# Designing a minibinder against the repressor ArsD

The target is ArsD, the arsenical resistance operon trans-acting repressor, from Lactobacillales.

Target sequence: MINIIYYIKENDLPVFRSNEFEAFKVIHDKEYQKNYKLLKEIEFETIVQYVSEDNKNIKNKNVKVLLECNLDLLPIVTINEKIVCKKRILSLEELSELLDIGFSIQEDNL

Starting binder: MKKKKRSLVPEVPSKIRDDLELKFRQGPEDSYIEIDYDGKKYRKYFPPEDADIAAKAYSELRKLLEEIVKKEQ

The structures and binding effects described here, however plausible, are computed predictions rather than measurements.

## Variant 1

What does Leu8→Phe/Val9→Leu/Ser14→Tyr do to the binder's first strand?

The modelled interaction gets weaker, and the variant has no reliable placement. In the parent, here the starting design, Leu8 nestles against target Ala23, Val26, Leu92 and Phe103, Val9 pairs its backbone with target Ser104, and Ser14 makes no lasting contact. Larger side chains may crowd this strand. The parent stays.

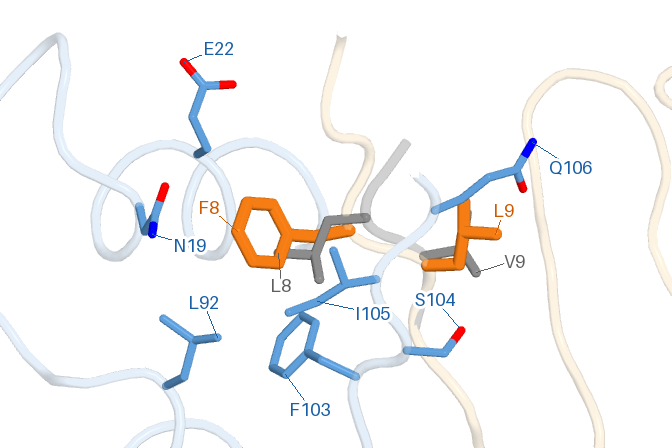
Leu8→Phe/Val9→Leu near target Leu92, Phe103 and Ser104, with old side chains gray, new ones orange and target residues blue. These views use one predicted model apiece and draw its polar contacts as dashes; the description keeps to bonds found in a majority of the models.

## Variant 2

How does Ser7→Gln/Phe24→Val/Arg25→Asp, spanning the first two strands, fare?

The calculation disfavors it and settles on no clear pose. The parent's Ser7 bonds to target Gln106 through the backbone, Phe24 rests on target Leu39, and Arg25 only grazes the target. Valine may be too short to replace the ring, though no mutation is tested alone.

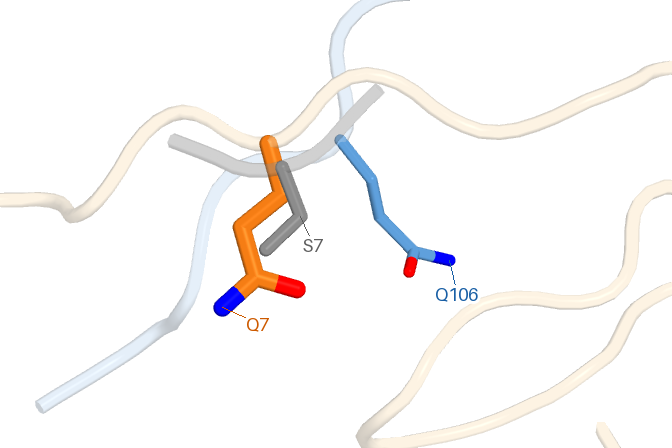
Ser7→Gln beside target Gln106.

## Variant 3

What follows from Phe24→Gln/Gly27→Ala/Arg62→Tyr, in the second strand, a loop and the helix?

Affinity is expected to fall, and the binding geometry is uncertain. The variant gives up both the ring against target Leu39 and the positive charge that pairs with target Glu41. Either loss could matter, while Gly27 had merely brushed target Gln106.

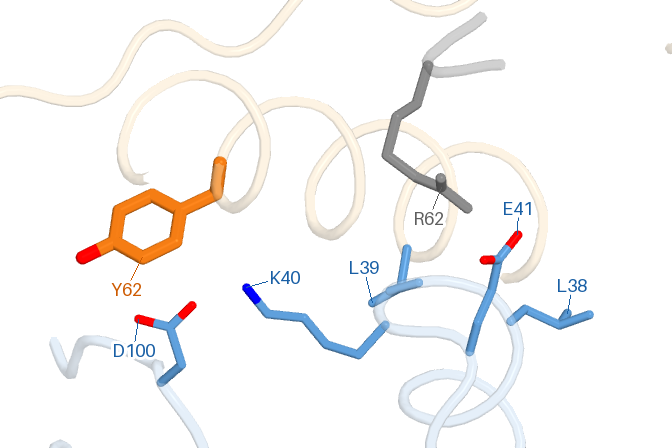
Arg62→Tyr near target Leu39 and Glu41, with the variant overlaid on the parent's pose.

## Variant 4

How does Phe24→Gln/Ala55→Gly/Tyr58→Phe, with two mutations in the helix, compare?

It is disfavored by the calculation, without a dependable pose. The parent's Phe24 and Tyr58 both lean on target Leu39, and Ala55 on target Asn35. Glutamine offers less nonpolar surface and glycine tends to loosen helices, so this patch may lose its fit.

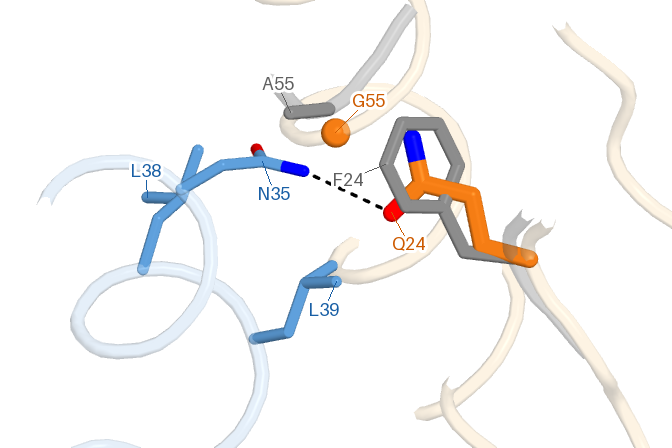
Ala55→Gly/Phe24→Gln near target Asn35, Leu38 and Leu39.

## Variant 5

What happens with Ser7→Arg/Leu8→Glu/Ala55→Leu, in the first strand and helix?

The modelled interaction weakens, and no convincing complex emerges. Glutamate would bring a charge into the nonpolar site that binder Leu8 occupies, a likely penalty. Extra bulk beside target Gln106 and Asn35 could also contribute. The starting design remains the parent.

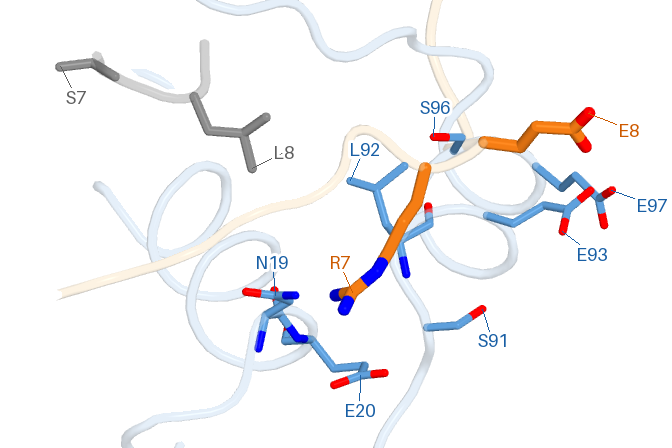
Leu8→Glu/Ser7→Arg overlaid on the parent's pose, with target Asn19, Leu92 and Glu93 among the residues drawn.

## Variant 6

What comes of the loop mutations Lys3→Gly/Glu29→Ile?

The modelled interaction gets stronger. Binder Glu29 sat close to target Asp108, one negative charge beside another. Isoleucine removes that repulsion, keeps the backbone hydrogen bond to target Gln106 and extends the packing to Glu107. This is the likelier source of the gain, since position 3 hardly meets the target in either form. Although binder Lys5 stops packing on Asp108, this variant becomes the parent.

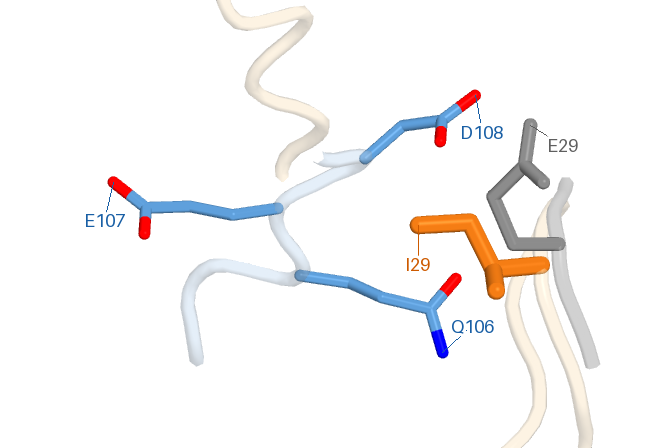
Glu29→Ile beside target Gln106, Glu107 and Asp108.

## Variant 7

How do the strand mutations Lys5→Arg/Ser7→Ala/Phe24→Tyr affect the design?

They are expected to enhance affinity. Binder Arg5 keeps the backbone pairing with target Asp108 and adds a salt bridge, plausibly helped by its long reach. Ala7 preserves the backbone bond to target Gln106, and Tyr24 still covers target Leu39. Binder Arg25 and Gln26 also settle against target Gln106 and Tyr32, respectively. All three mutations carry forward.

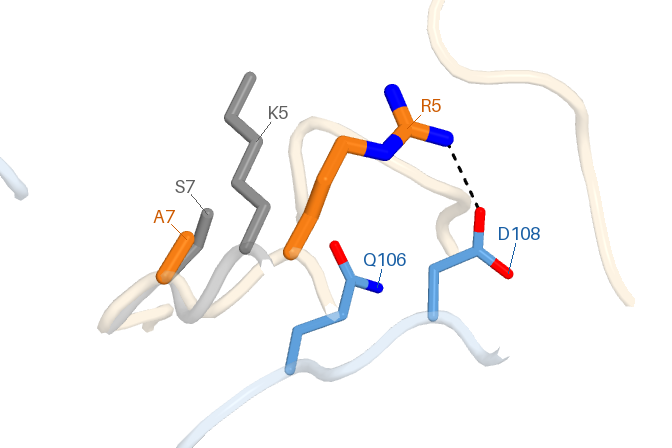
Lys5→Arg/Ser7→Ala beside target Asp108 and Gln106.

## Variant 8

What is the effect of Glu11→Tyr/Arg25→Glu/Asp30→Tyr, across both strands and a loop?

The calculation favors it. Binder Tyr11 gives up a hydrogen bond to target Ser104 but spreads over Gly102, Phe103 and Ser104, with its backbone pairing intact. Glu25 hydrogen-bonds to target Gln106 where arginine only packed, while Tyr30 trades a side-chain bond to Gln106 for packing. Flat rings may suit the surface of this target strand, although the credit cannot be divided. Binder Asp52 also draws away from the like-charged target Glu31. This is the new parent.

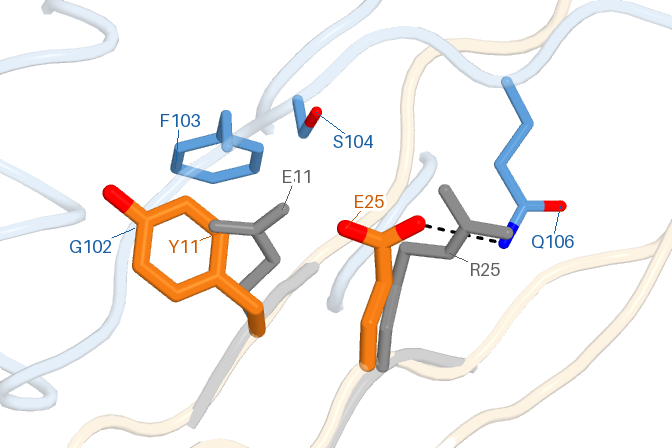
Glu11→Tyr/Arg25→Glu along target Gly102, Phe103, Ser104 and Gln106.

## Variant 9

Where does Ala7→Gln/Gln26→Ala/Ser59→Tyr, in the strands and helix, leave the design?

The modelled interaction gets weaker. Binder Gln7 keeps its backbone pairing, but Ala26 cannot make glutamine's hydrogen bond to target Asn35. Tyr59 packs against target Leu38 and Glu41 while losing serine's bond to the Leu38 backbone. Binder Arg5 also loses its salt bridge, and Leu8 its contact with target Val26. These losses apparently outweigh the new contacts, and variant 8 remains the parent.

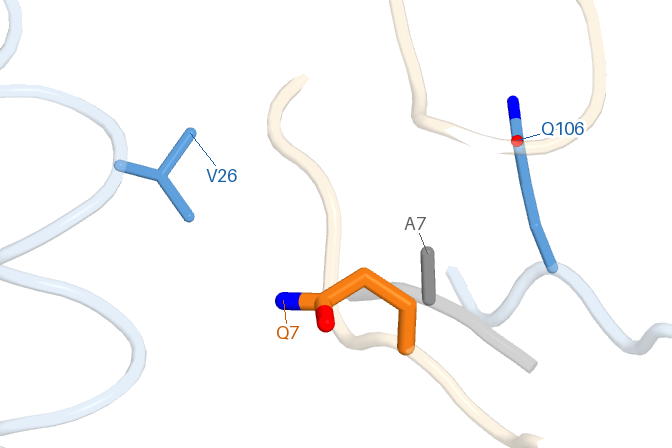
Ala7→Gln near target Val26 and Gln106.

## Variant 10

What do the strand mutations Arg6→Gln/Val9→Leu/Glu25→Gln achieve?

They are expected to reduce affinity sharply. Binder Gln6 replaces a salt bridge to target Glu107 with a hydrogen bond. Leu9 reaches target Val26, while neighboring Leu8 loses Ala23, Val26 and Ile105, suggesting that the strand has shifted. Gln25 bonds to both target Ser104 and Gln106, so extra hydrogen bonds do not guarantee a better prediction.

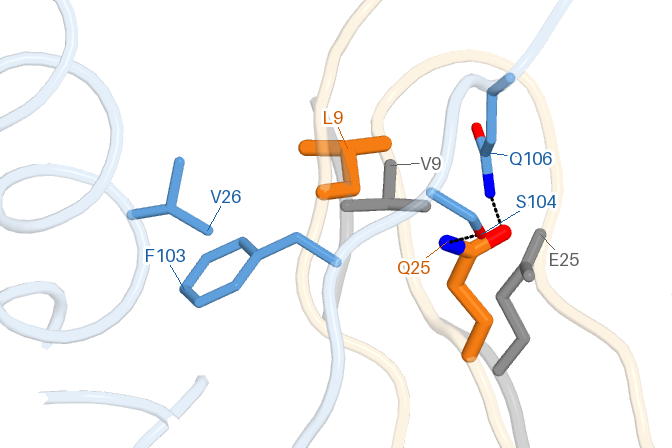
Val9→Leu/Glu25→Gln near target Val26, Ser104 and Gln106.

## Variant 11

How does the model respond to Leu8→Lys/Glu25→Asp/Ile29→Phe, in the strands and a loop?

The variant is strongly disfavored, and its position on the target is unresolved. The parent's Leu8 lies among target Glu22, Ala23, Val26, Phe103 and Ile105, a mostly nonpolar setting that probably suits lysine poorly. The shorter Asp25 may also miss target Gln106, and Phe29 may not fit where isoleucine did.

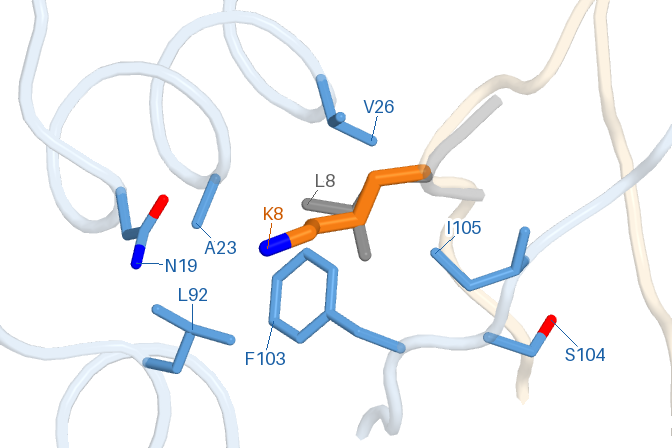
Leu8→Lys near target Ala23, Val26, Phe103 and Ile105.

## Variant 12

What about Arg6→Asn/Glu25→Leu/Asp52→Gln, in the strands and helix?

The modelled interaction becomes much weaker, with no trustworthy pose. Binder Asn6 cannot form the salt bridge to target Glu107, and the side chain of Leu25 cannot hydrogen-bond to target Gln106. These seem likelier causes than replacing Asp52, which only skims target Asn35.

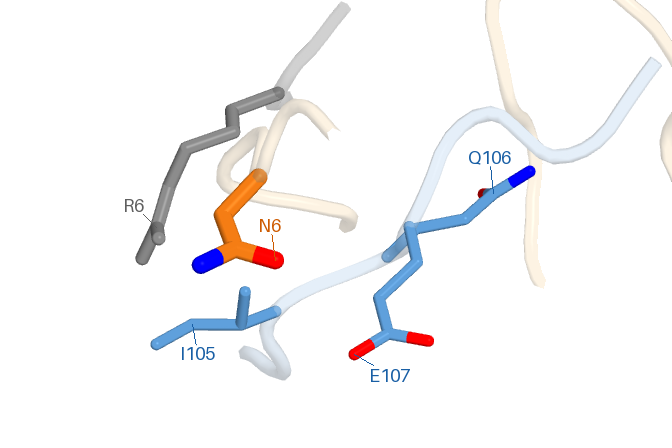
Arg6→Asn beside target Ile105, Gln106 and Glu107.

## Variant 13

What results from Leu8→Val/Tyr11→Val/Val12→Ser, all in the first strand?

Affinity is expected to drop. Binder Val8 reaches only target Val26 and Phe103, Val11 retains only Gly102, and Ser12 keeps Leu39 but loses Lys40. The backbone bond to Gly102 survives, and binder Pro13 gains one to target Lys40. Backbone bonding thus seems insufficient when smaller side chains cover less of the target.

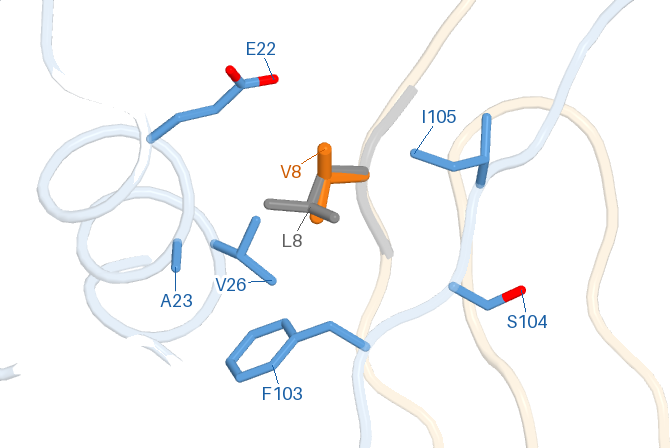
Leu8→Val near target Ala23, Val26, Phe103 and Ile105.

## Variant 14

How does the strand pair Val9→Leu/Glu25→His perform?

The calculation disfavors it heavily and cannot place it with confidence. The parent's Val9 and Glu25 both meet target Gln106. Leucine loses valine's strand-friendly branching, and histidine changes the shape and charge of the hydrogen-bond partner. Leu9 also appears in variants 1 and 10, but never alone, so its role remains an inference.

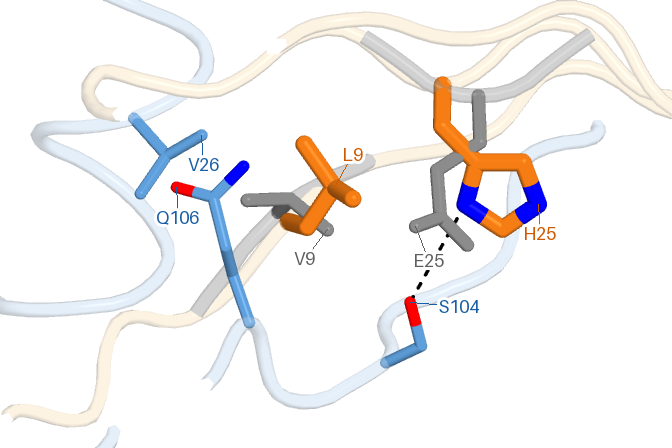
Val9→Leu/Glu25→His near target Val26, Ser104 and Gln106.

## Variant 15

What does Glu25→Asn/Tyr30→Leu do in the second strand and nearby loop?

A large loss of affinity is predicted, and the pose is in doubt. Both mutations alter the binder's hold on target Gln106: asparagine is shorter than glutamate and uncharged, while leucine lacks tyrosine's flat face. Either could disturb the fit.

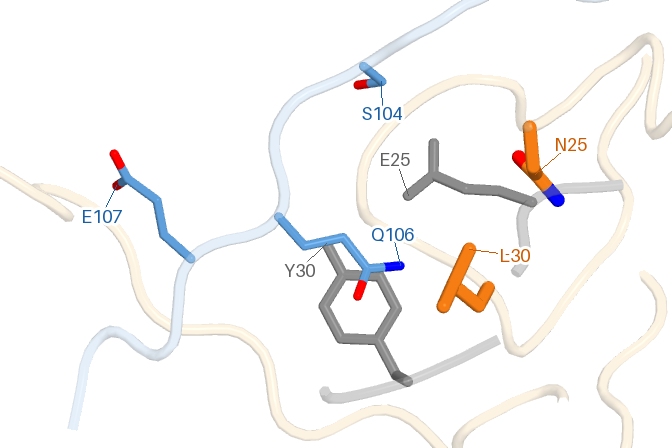
Tyr30→Leu/Glu25→Asn near target Ser104, Gln106 and Glu107, overlaid on the parent's pose.

## Variant 16

How does the first strand respond to Leu8→Ile/Pro10→Ile?

The modelled interaction gets far weaker, and no clear arrangement is found. Both positions stay nonpolar, so shape is the probable issue. Isoleucine branches closer to the backbone than Leu8 does, and it lacks the rigid ring that Pro10 sets against target Val26 and Tyr32.

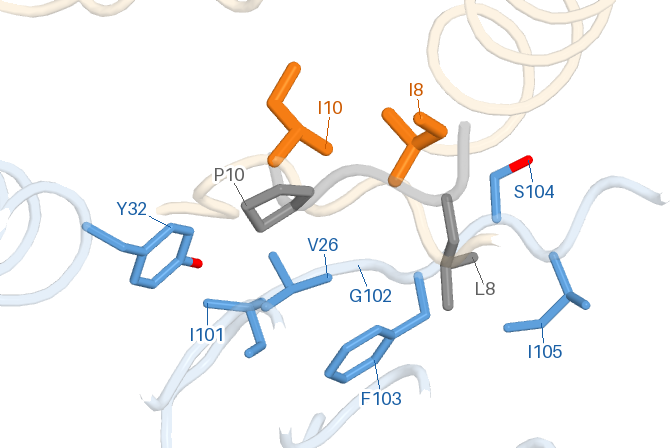
Leu8→Ile/Pro10→Ile near target Val26, Tyr32 and Phe103.

## Variant 17

What is predicted for Tyr24→Phe/Gly27→Phe/Tyr58→Gln, in the second strand, a loop and the helix?

It is strongly disfavored, with no credible pose. Binder Phe24 already packed against target Leu39 in the starting design, so the other mutations are more suspect. Gln58 removes a ring from that patch, and Phe27 adds bulk where the loop may need glycine's flexibility. Variant 8 is still the parent.

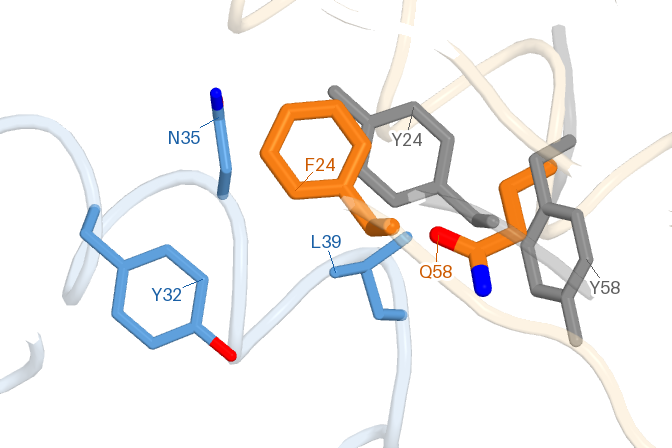
Tyr24→Phe/Tyr58→Gln near target Tyr32, Asn35 and Leu39, overlaid on the parent's pose.

## Variant 18

What happens with Pro13→Leu/Asp38→Asn/Ala57→Leu, in the first strand, a loop and the helix?

The modelled interaction strengthens, though the contacts do not explain why. Binder Leu13 only grazes target Lys40, positions 38 and 57 make no lasting contact, and Asp52 even moves back toward the like-charged target Glu31. An effect on the binder's own fold is possible. This variant becomes the parent.

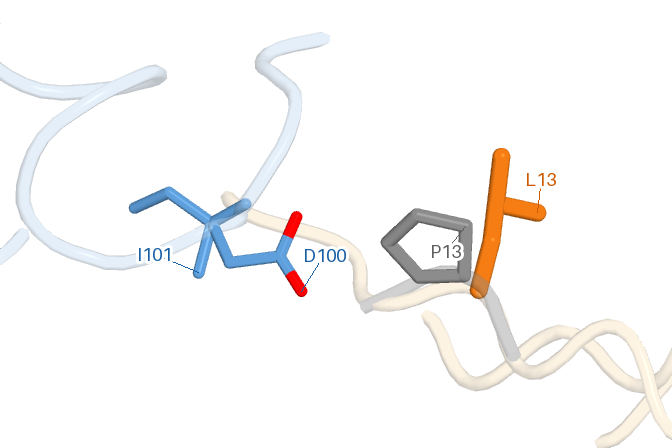
Pro13→Leu near target Asp100 and Ile101.

## Variant 19

How does Tyr24→Arg/Glu25→Gln/Tyr58→Glu, in the second strand and helix, turn out?

It is expected to reduce affinity greatly. Binder Arg24 and Glu58 still touch target Leu39, and Arg24 adds a bond to the target Asn35 backbone, but charged groups now replace both rings beside a nonpolar residue. Gln25 bonds to target Ser104 and Gln106, while binder Leu8 loses target Ala23 and Val26. The same shift occurs in variant 10, hinting that Gln25 is involved. The parent stays.

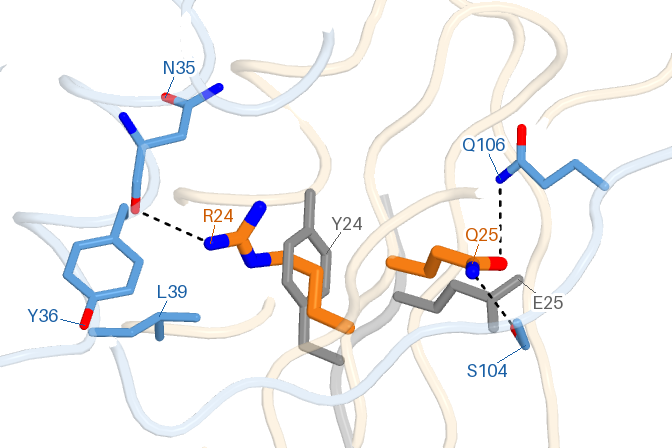
Glu25→Gln/Tyr24→Arg near target Asn35, Leu39, Ser104 and Gln106.

## What the predictions favor

Variant 18 is the best design overall. It combines the mutations of variants 6, 7, 8 and 18, has a confidently modelled interface, and is predicted to bind far better than the starting design.

Final binder: MKGKRRALVPYVLSKIRDDLELKYEQGPIYSYIEIDYNGKKYRKYFPPEDADIAAKLYSELRKLLEEIVKKEQ

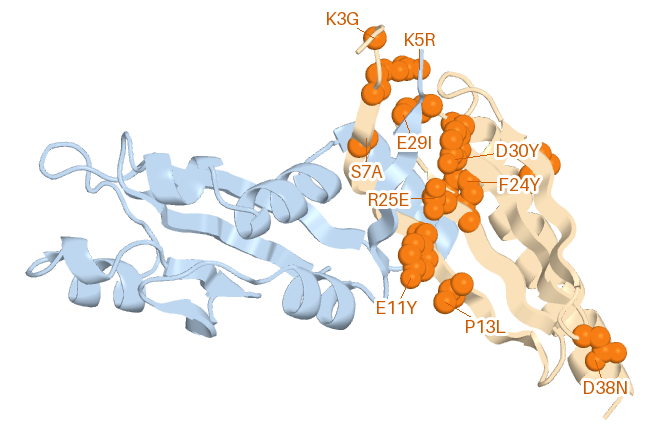
The final complex, with the target pale blue, the binder pale orange and side chains that differ from the start as orange spheres.

The predictions favor a binder strand whose positions 5, 7, 9 and 11 pair through the backbone with target Asp108, Gln106, Ser104 and Gly102. Along it, the preferred side chains are alanine at 7, valine at 9 and tyrosine at 11. Leu8, Pro10 and Val12 supply nonpolar packing, with Leu8 fitting against target Ala23, Val26, Phe103 and Ile105.

The acidic end of the target strand suits positive charges at binder positions 4 to 6 and an uncharged Ile29. Target Gln106 is met by the binder's Glu25 and Tyr30. On the target's helix, Leu39 appears to prefer aromatic rings at binder positions 24 and 58, while Gln26 and Ser59 bond to target Asn35 and Leu38. Binder Arg62 and Lys63 pair with target Glu41.

Because the mutations come in groups, these preferences are inferred. The calculations argue against replacing binder Leu8 or Glu25, enlarging Val9, removing the charge of Arg6, putting an acid beside target Asp108, or exchanging the rings around target Leu39 for small, polar or charged side chains.